Side-chain changes in a nanobody designed against the toxin RelE

The target is the addiction module toxin RelE from Coriobacteriaceae: MHRYEILATRRFEDDLDTALSWRLREVGRSSAARLYSTYLSKLDTLETFPLLGGRVEGSEYRCTAIGGYIAVYSVDEAARVVTLMRLFHMSADWRARLLADEIEDRPN

The starting nanobody, numbered sequentially along its chain, is: QVQLVESGGGMVQPGGSLRLSCAASGFDSDSYYVSWVRRAPGKGPEWVSVIFRSGGVTSYADSVEGRFTISRDNAKNTLYLQMNSLKPEDTALYYCARMARISEGLWRFYWGQGTQVTVSS

In silico complex, binder last:
């Protein structure tokens, strides 16, 4: 019915900026644009199907692929909000990084 | 209070030009990225163009490269899309999209309501 609102943490925005900046610098403008395009497409999908990502074991988060990256997000179904938490390169040990960062980034 | 308002659409013949505007109001901080997206009849959203935060680098979808130019006026908080050599395939509802800070540590994704571009003889 109503689409979910998409929010992002500062950490997610920094992760995305790092990924896009690296692509711009090391690969090229087209590579960065493709990642950005895939990211926007995923946001549109999440607005309608927020639960499509698999659950991250040991947490309340979900994850979904965006190009060569894993986006970690939470869903508040009552408020109809998706919050983008982190974006990790697929080859990274991202589960360990997520759990460590969650402890440091946990609000209040 | 927070708004993205697109304007400048209309009907134009193939080969024509249009300049779209997206005025932003109610935002109180920088956005990392601003972009144009379009939705043609019966299709999902298609990314058109983006201004990256890094040095203001711009990029375009292959289908519009060389014909469209994205720009912004930070003083007016307005994003532009100059569209030249328009084709019937460019017919779509055009939106601007951005993440904008709503509080310390939190951003929200916004779409405008869109402006219709129709390219036909």
């Amino acid at each position: 019915m109503h689409r979910y609102e998409i929010l992002a943490t500062r950490r997610f925005e920094d992760d995305l900026d790092t990924a896009l900046s690296w692509r711009l610098r090391e690969v090229g403008r087209s590579s960065a644009a493709r990642l950005y395009s895939t990211y926007l497409s995923k946001l549109d999908t999440l607005e309608t199907f927020p639960l499509l990502g698999g659950r991250v074991e040991g947490s309340e988060y979900r994850c979904t692929a965006i190009g060569g990256y894993i986006a970690v997000y939470s869903v508040d179904e009552a408020a109809r909000v998706v919050t983008l938490m982190r974006l990790f390169h697929m080859s990274a040990d991202w589960r360990a990084r997520l759990l460590a960062d969650e402890i440091e980034d946990r609000p209040n | 209070q927070v708004q993205l308002v697109e304007s400048g659409g209309g009907m134009v013949q193939p080969g024509g030009s249009l300049r779209l505007s997206c005025a932003a109001s109610g935002f109180d901080s920088d956005s990392y990225y601003v972009s144009w997206v379009r939705r043609a009849p019966g299709k999902g959203p298609e990314w058109v163009s983006v201004i990256f935060r890094s040095g203001g680098v711009t990029s375009y979808a292959d289908s519009v490269e060389g014909r469209f130019t994205i720009s912004r006026d930070n003083a007016k908080n307005t994003l532009y899309l100059q569209m030249n050599s328009l084709k019937p395939e460019d017919t779509a509802l055009y939106y601007c999209a951005r993440m904008a800070r709503i509080s310390e540590g939190l951003w929200r994704f916004y779409w405008g309501q869109g402006t219709q571009v129709t390219v036909s003889s």

All structures and effects on binding described here are computed from models of the complex, and none is measured.

The first round makes the change R53L in the binder's CDR2, where the arginine forms a salt bridge with target D17. Predicted affinity decreases. The leucine finds no stable partner, and binder W47 loses contact with target L40. The likely cost is the removal of a positive charge facing an acidic stretch of helix.

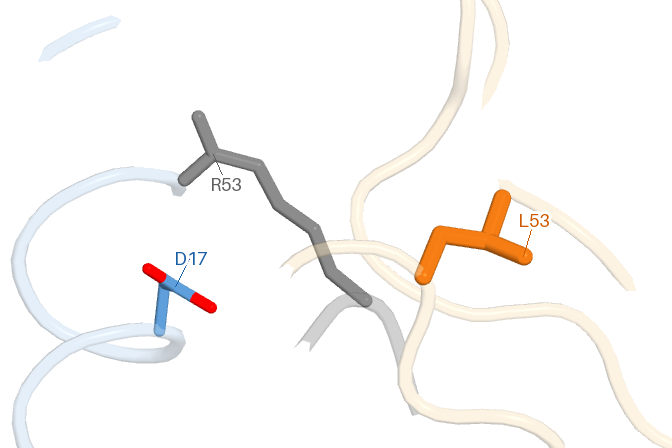
R53L beside target D17, with the old side chain in gray, the new one in orange and the target in blue. Dashes in these pictures mark polar contacts in a single prediction; some don't hold up in repeat predictions, and the text doesn't count them.

Y32F/Y33L alters neighbouring tyrosines in CDR1. Y32 lies against target E13 and D17 and hydrogen bonds to D14, while Y33 rests on target L16, D17, L20 and Y36 and hydrogen bonds to D17. Predicted binding is greatly reduced, and the nanobody can no longer be placed reliably. Neither new side chain can donate a hydrogen bond to the aspartates, which may explain the loss, although the two effects cannot be separated.

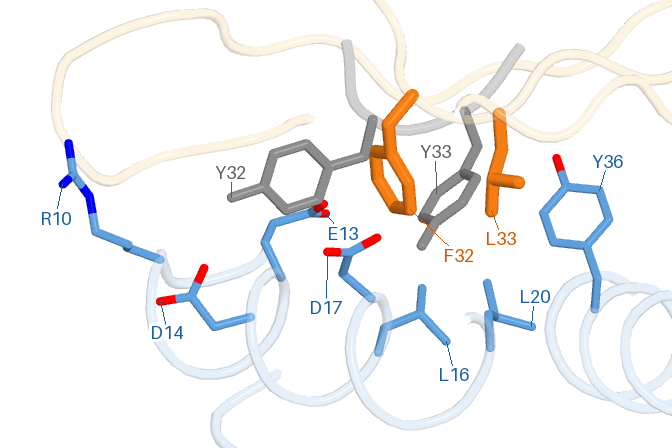
Y32F/Y33L with target R10, E13, D14, L16, D17, L20 and Y36.

V50M lengthens a CDR2 residue that sits against target Y36. The change is predicted to be harmful, and the model gives no dependable arrangement of the complex. A compact valine may fit beside the aromatic ring more easily than a long, flexible methionine.

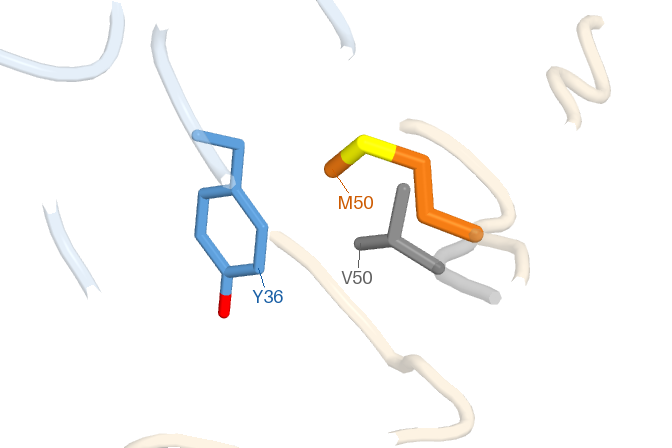
V50M next to target Y36.

S35Y/S59Q/G105Q spans all three loops. S35 touches and hydrogen bonds to target Y36, S59 grazes target R29 and A33, and G105 pairs its backbone with that of target R10. Predicted binding is reduced. Binder Y35 keeps the hydrogen bond and reaches target L40, Q59 stays peripheral, and Q105 preserves the backbone pairing. However, binder F52 loses target L20 and L24, and binder Y32 no longer rests on target D17, suggesting that the added bulk disturbs packing elsewhere.

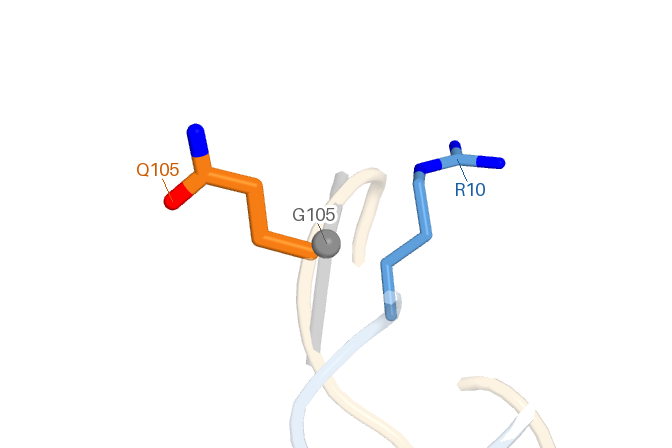
G105Q beside target R10.

In Y32S/I102T, the tyrosine facing target E13, D14 and D17 is shortened, along with a CDR3 isoleucine that only brushes target L7. Predicted affinity decreases sharply, leaving no trustworthy binding geometry. Y32 is the more engaged of the two, so a serine too short to reach the acidic patch is the likelier cause, though it is not tested alone.

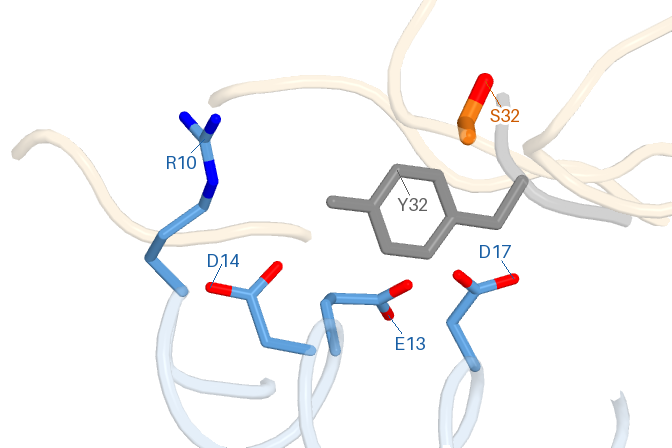
Y32S with target R10, E13, D14 and D17.

V50F/S59I places larger hydrophobic groups in CDR2, where V50 meets target Y36 and S59 lies at the edge of target R29 and A33. The pair is predicted to be very harmful. The modelled complex is too uncertain for contacts to be read, but the result agrees with V50M in suggesting limited room beside target Y36.

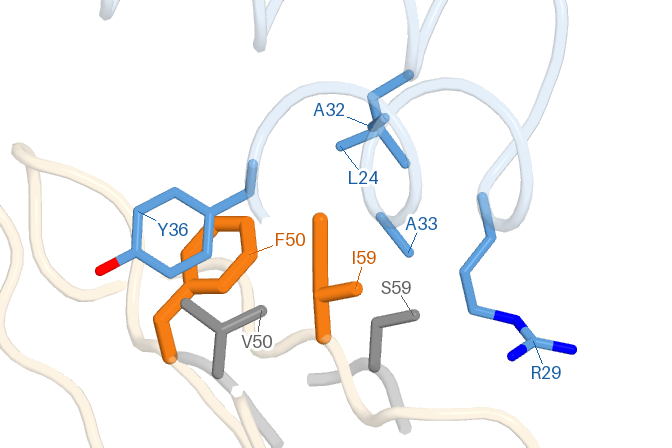
V50F/S59I with target L24, R29, A32, A33 and Y36.

W107Y exchanges one aromatic residue for another in CDR3. The tryptophan lies against target R10 and E13, and its backbone hydrogen bonds to that of target A8. Predicted affinity increases substantially. The tyrosine retains these contacts, packs against target A8 and adds a hydrogen bond to R10, although binder W47 loses target L40. A smaller ring bearing a hydroxyl probably suits this polar junction of strand and helix. This design becomes the baseline.

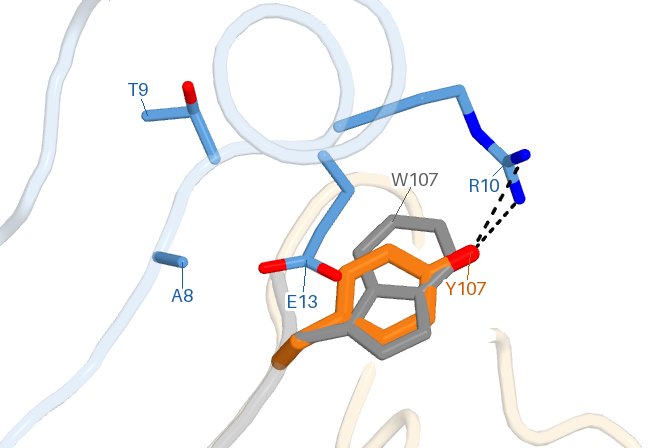
W107Y with target A8, T9, R10 and E13.

On that background, Y33K/S59W replaces the tyrosine contacting target L16, D17, L20 and Y36 and the serine near target R29 and A33. Predicted binding is reduced. K33 forms salt bridges with target E13 and D17 and still touches L16 and Y36. W59 covers target L20, L24 and A32, while binder F52 loses the latter two. The tryptophan may therefore largely displace existing packing, and the new charge pairs may not repay the loss of the ring at 33.

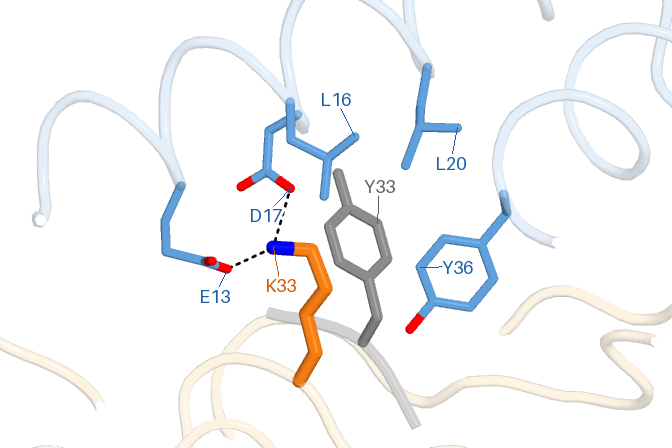
Y33K with target E13, L16, D17, L20 and Y36.

The next round combines F52M/T58Y/M99W. In the baseline, F52 covers target L20, L24 and A32, T58 skims target R29, and M99 meets target A8 and E13. A large decrease in predicted affinity follows. M52 keeps only target L20, Y58 remains marginal, and W99 contacts target A8 and L84. The framework gains contacts with target S37 and L40, but binder Y33 and V50 both leave target Y36, as though the nanobody shifts to accommodate the new side chains.

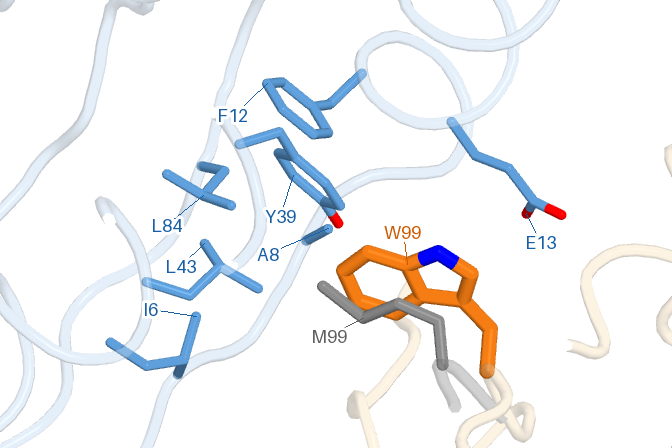
M99W among target I6, A8, F12, E13, Y39, L43 and L84.

F52V/G105F/R108M changes the same phenylalanine, the glycine paired with the backbone of target R10, and an arginine that lies on target E5 and L7 and forms a salt bridge with E5. Together they are predicted to be strongly harmful. V52 makes no lasting contact, M108 retains only target L7, and binder L106 loses that same leucine, while F105 keeps the backbone bond. Lost hydrophobic cover and the missing charge pair plausibly both contribute.

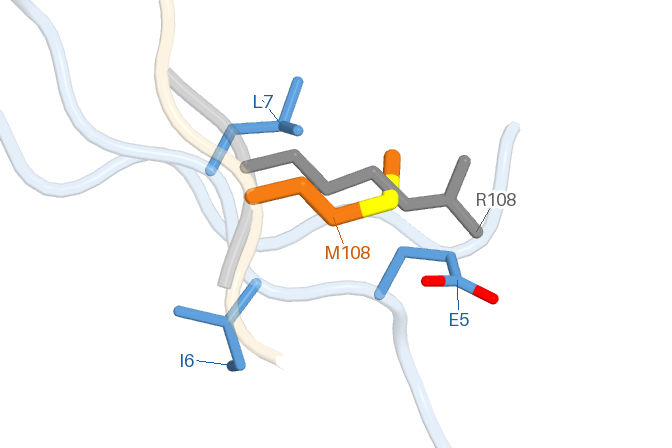
R108M beside target E5, I6 and L7.

V57F enlarges a CDR2 valine that touches target L24 and R29. Predicted affinity decreases. The new ring contacts only target L24, and binder F52 loses target A32. The two phenylalanines may be competing for one small hydrophobic surface.

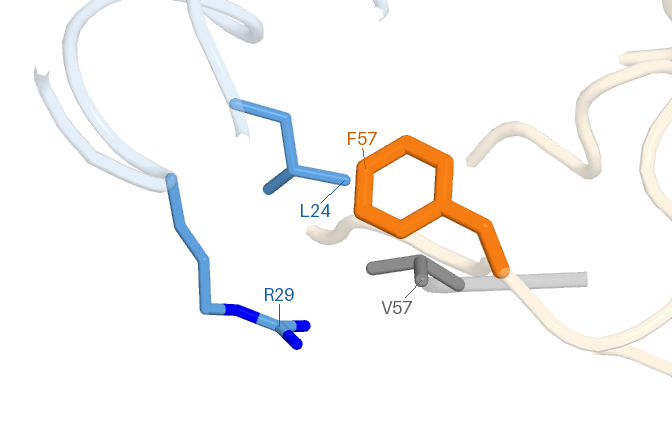
V57F with target L24 and R29.

Y32R/G105D introduces charges in place of the tyrosine at target E13, D14 and D17 and the glycine paired with target R10. Predicted binding is improved. R32 forms a salt bridge with target D14, lies along E13 and hydrogen bonds to its backbone, while D105 keeps the existing backbone bond. Attraction to the acidic patch probably outweighs the arginine's closeness to target R10, although neither change is tested alone. Both join W107Y in the baseline.

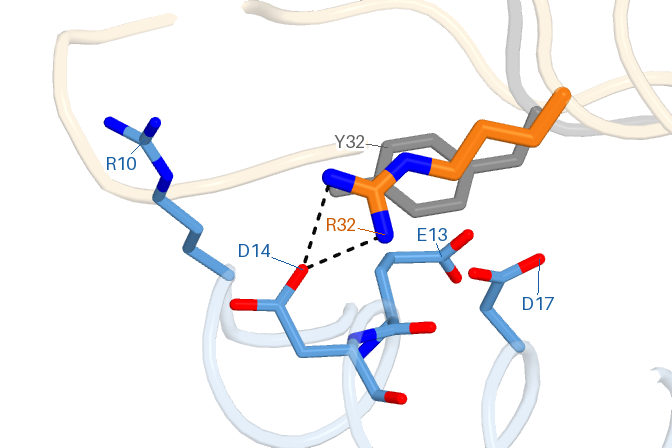
Y32R with target R10, E13, D14 and D17.

S35D/L106Q alters the serine bonded to target Y36 and a CDR3 leucine resting on target L7 and T9. Predicted binding is markedly reduced. D35 keeps the serine's contacts, but Q106 hardly reaches the target strand, and binder R53 loses its salt bridge to target D17. Partly burying a carboxylate and giving up the leucine's packing are both plausible costs.

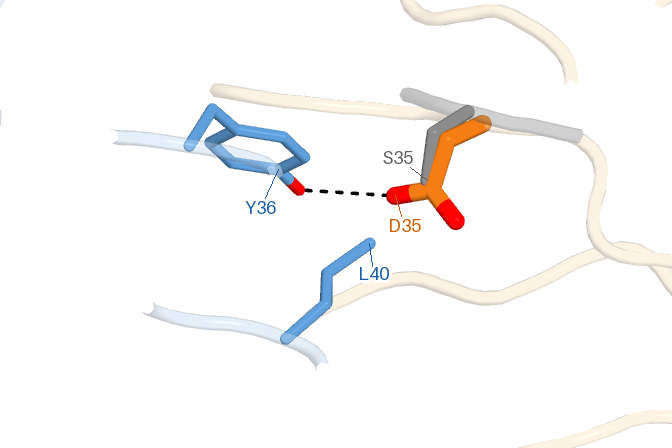
S35D beside target Y36 and L40.

M99K/I102L/D105H is confined to CDR3, where M99 touches target A8, I102 brushes target L7 and D105 pairs with the backbone of target R10. The combination is predicted to be harmful. K99 trades target A8 for a salt bridge with E13 and a hydrogen bond to Y39, the other two positions keep their contacts, and binder P45 loses target D44. The contacts do not clearly explain the result, though stripping water from the lysine may cost more than its bonds return.

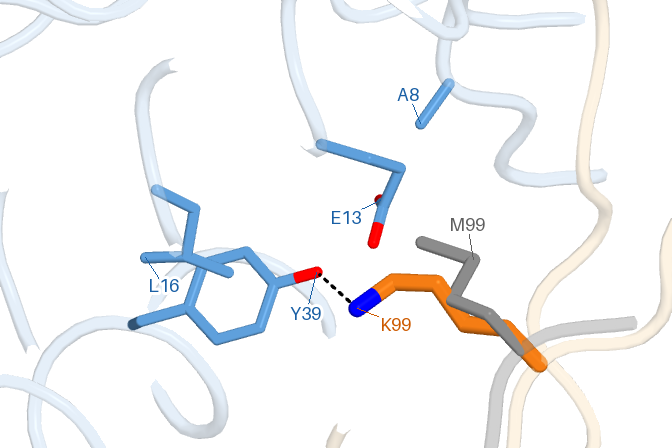
M99K with target A8, E13, L16 and Y39.

Y33K/F109N replaces two aromatic residues. Y33 contacts target D17, L20 and Y36, while F109 sits among target I6, L40 and L43 and pairs with the backbone of I6. Predicted affinity decreases. K33 again forms salt bridges with target E13 and D17. N109 keeps target I6 and L43 and hydrogen bonds to E47 but loses L40, and binder S35 loses its hydrogen bond to target Y36. Polar groups seem to be poor substitutes on these partly hydrophobic surfaces.

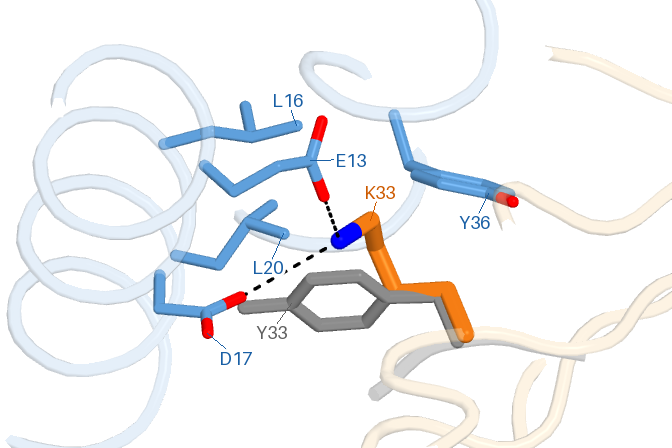
Y33K among target E13, L16, D17, L20 and Y36.

V50Y returns to the valine against target Y36. Predicted binding is reduced. The new tyrosine still touches that ring, but binder F52 comes away from target L20 and L24. As with methionine and phenylalanine, extra volume at position 50 appears to unsettle the surrounding fit.

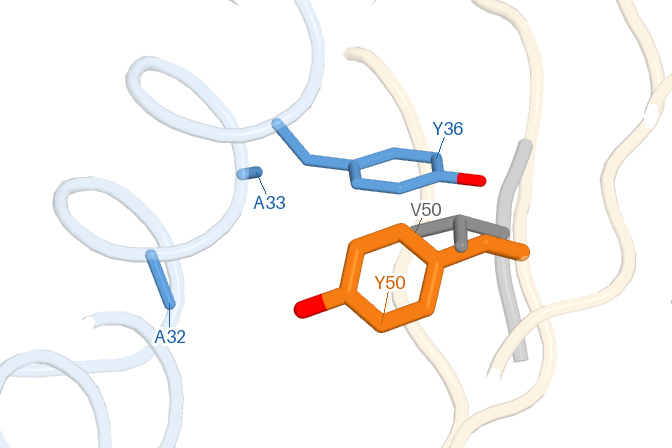
V50Y with target A32, A33 and Y36.

F52Y/S54D/V57S reworks CDR2, where F52 covers target L20, L24 and A32, S54 has no consistent partner, and V57 touches target R29. Predicted binding is essentially unchanged, and the baseline is retained. Y52 holds target L20 and L24, while D54 and S57 make no stable contact. The packing lost at target R29 and A32 thus seems dispensable in this combination.

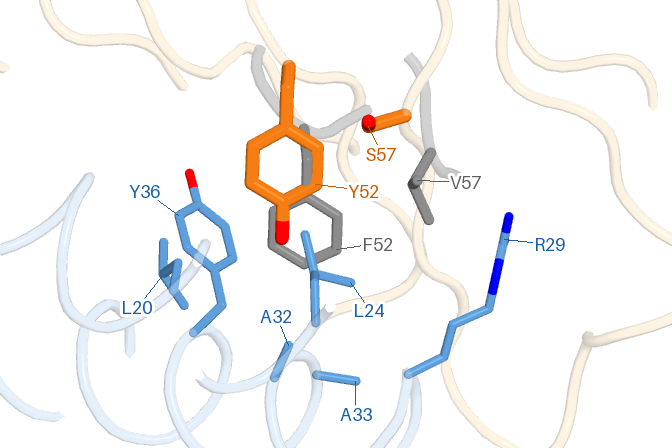
F52Y/V57S with target L20, L24, R29, A32, A33 and Y36.

F52Y/V57F/F109L again changes the residues covering target L20, L24, R29 and A32, together with the phenylalanine among target I6, L40 and L43. Predicted affinity increases. F57 now lies on target L24 and A32, while Y52 withdraws to a glancing contact with target D17. L109 keeps the backbone bond and packs against target I6 and L43. Binder S59 gains target A33 and binder W111 settles against target D44 and E47, although binder R53 and T58 lose their bonds to target D17 and R29. Since V57F alone is predicted to be harmful on an earlier baseline, its ring may fit only once residue 52 vacates the patch, but F109L could also account for the gain. All three changes enter the baseline.

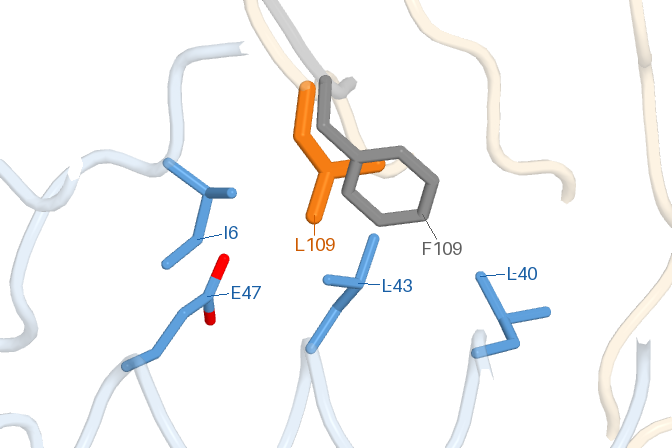
F109L among target I6, L40, L43 and E47.

L106D puts a carboxylate in place of the leucine on target L7 and T9. The change is predicted to be harmless but brings no clear gain, so it is not kept. D106 only grazes target A8 and T9, while binder R32 gains packing against target D17. The leucine's contacts appear to matter little here, which points to S35D as the likelier source of the loss in S35D/L106Q.

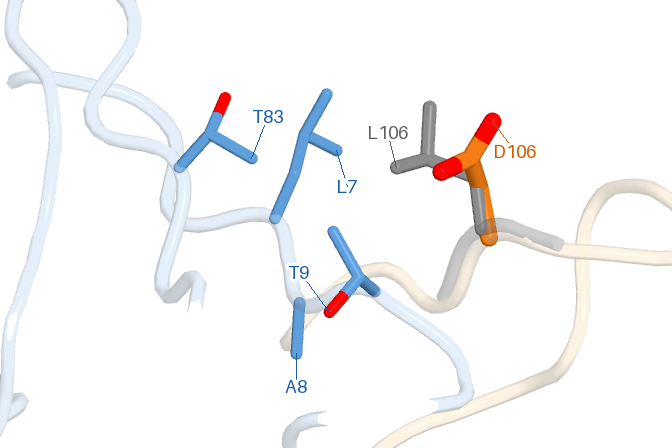
L106D with target L7, A8, T9 and T83.

The best design overall carries Y32R/F52Y/V57F/G105D/W107Y/F109L. Its interface is modelled with confidence, and its predicted binding is greatly improved over the start. Its sequence is: QVQLVESGGGMVQPGGSLRLSCAASGFDSDSRYVSWVRRAPGKGPEWVSVIYRSGGFTSYADSVEGRFTISRDNAKNTLYLQMNSLKPEDTALYYCARMARISEDLYRLYWGQGTQVTVSS

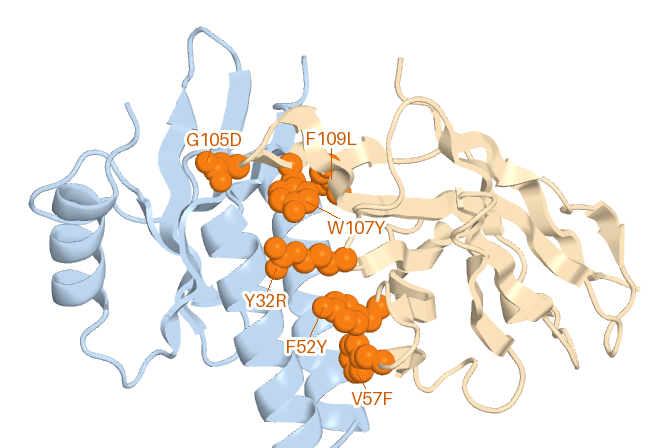
The final complex, with the target in pale blue, the binder in pale orange and the side chains that differ from the start as orange spheres.

Taken together, the predictions favor a binder whose CDR3 runs along the target's strand, with the backbones of residues 105, 107 and 109 bonded to target R10, A8 and I6. Tyrosine at 107 is the only change predicted to be helpful in isolation. Position 109 is best served by a hydrophobic side chain, leucine or phenylalanine, against target I6 and L43. The best design also keeps M99 against target A8 and R108 paired with target E5. Position 105 maintains its backbone bond with varied side chains, and 106 tolerates aspartate.

Against the acidic helix bearing target E13, D14 and D17, the predictions favor arginine at binder position 32, tested together with D105, and tyrosine at 33, which combines a hydrogen bond with hydrophobic packing. Arginine is preferred to leucine at 53, although its salt bridge is absent from the final model. Around target Y36 they favor the small, uncharged binder residues S35 and V50, with framework P45, W47 and W111 contacting the same helical stretch from target A33 to E47. The patch at target L24 and A32 appears to suit a single aromatic ring, supplied from binder position 52 or 57.

The predictions argue against bulk at binder position 50 and, less directly, against bulk or charge at 35 and 99, removal of the ring at 33, and crowding several rings onto one patch. Added salt bridges do not reliably improve predicted binding when they come at the expense of existing packing.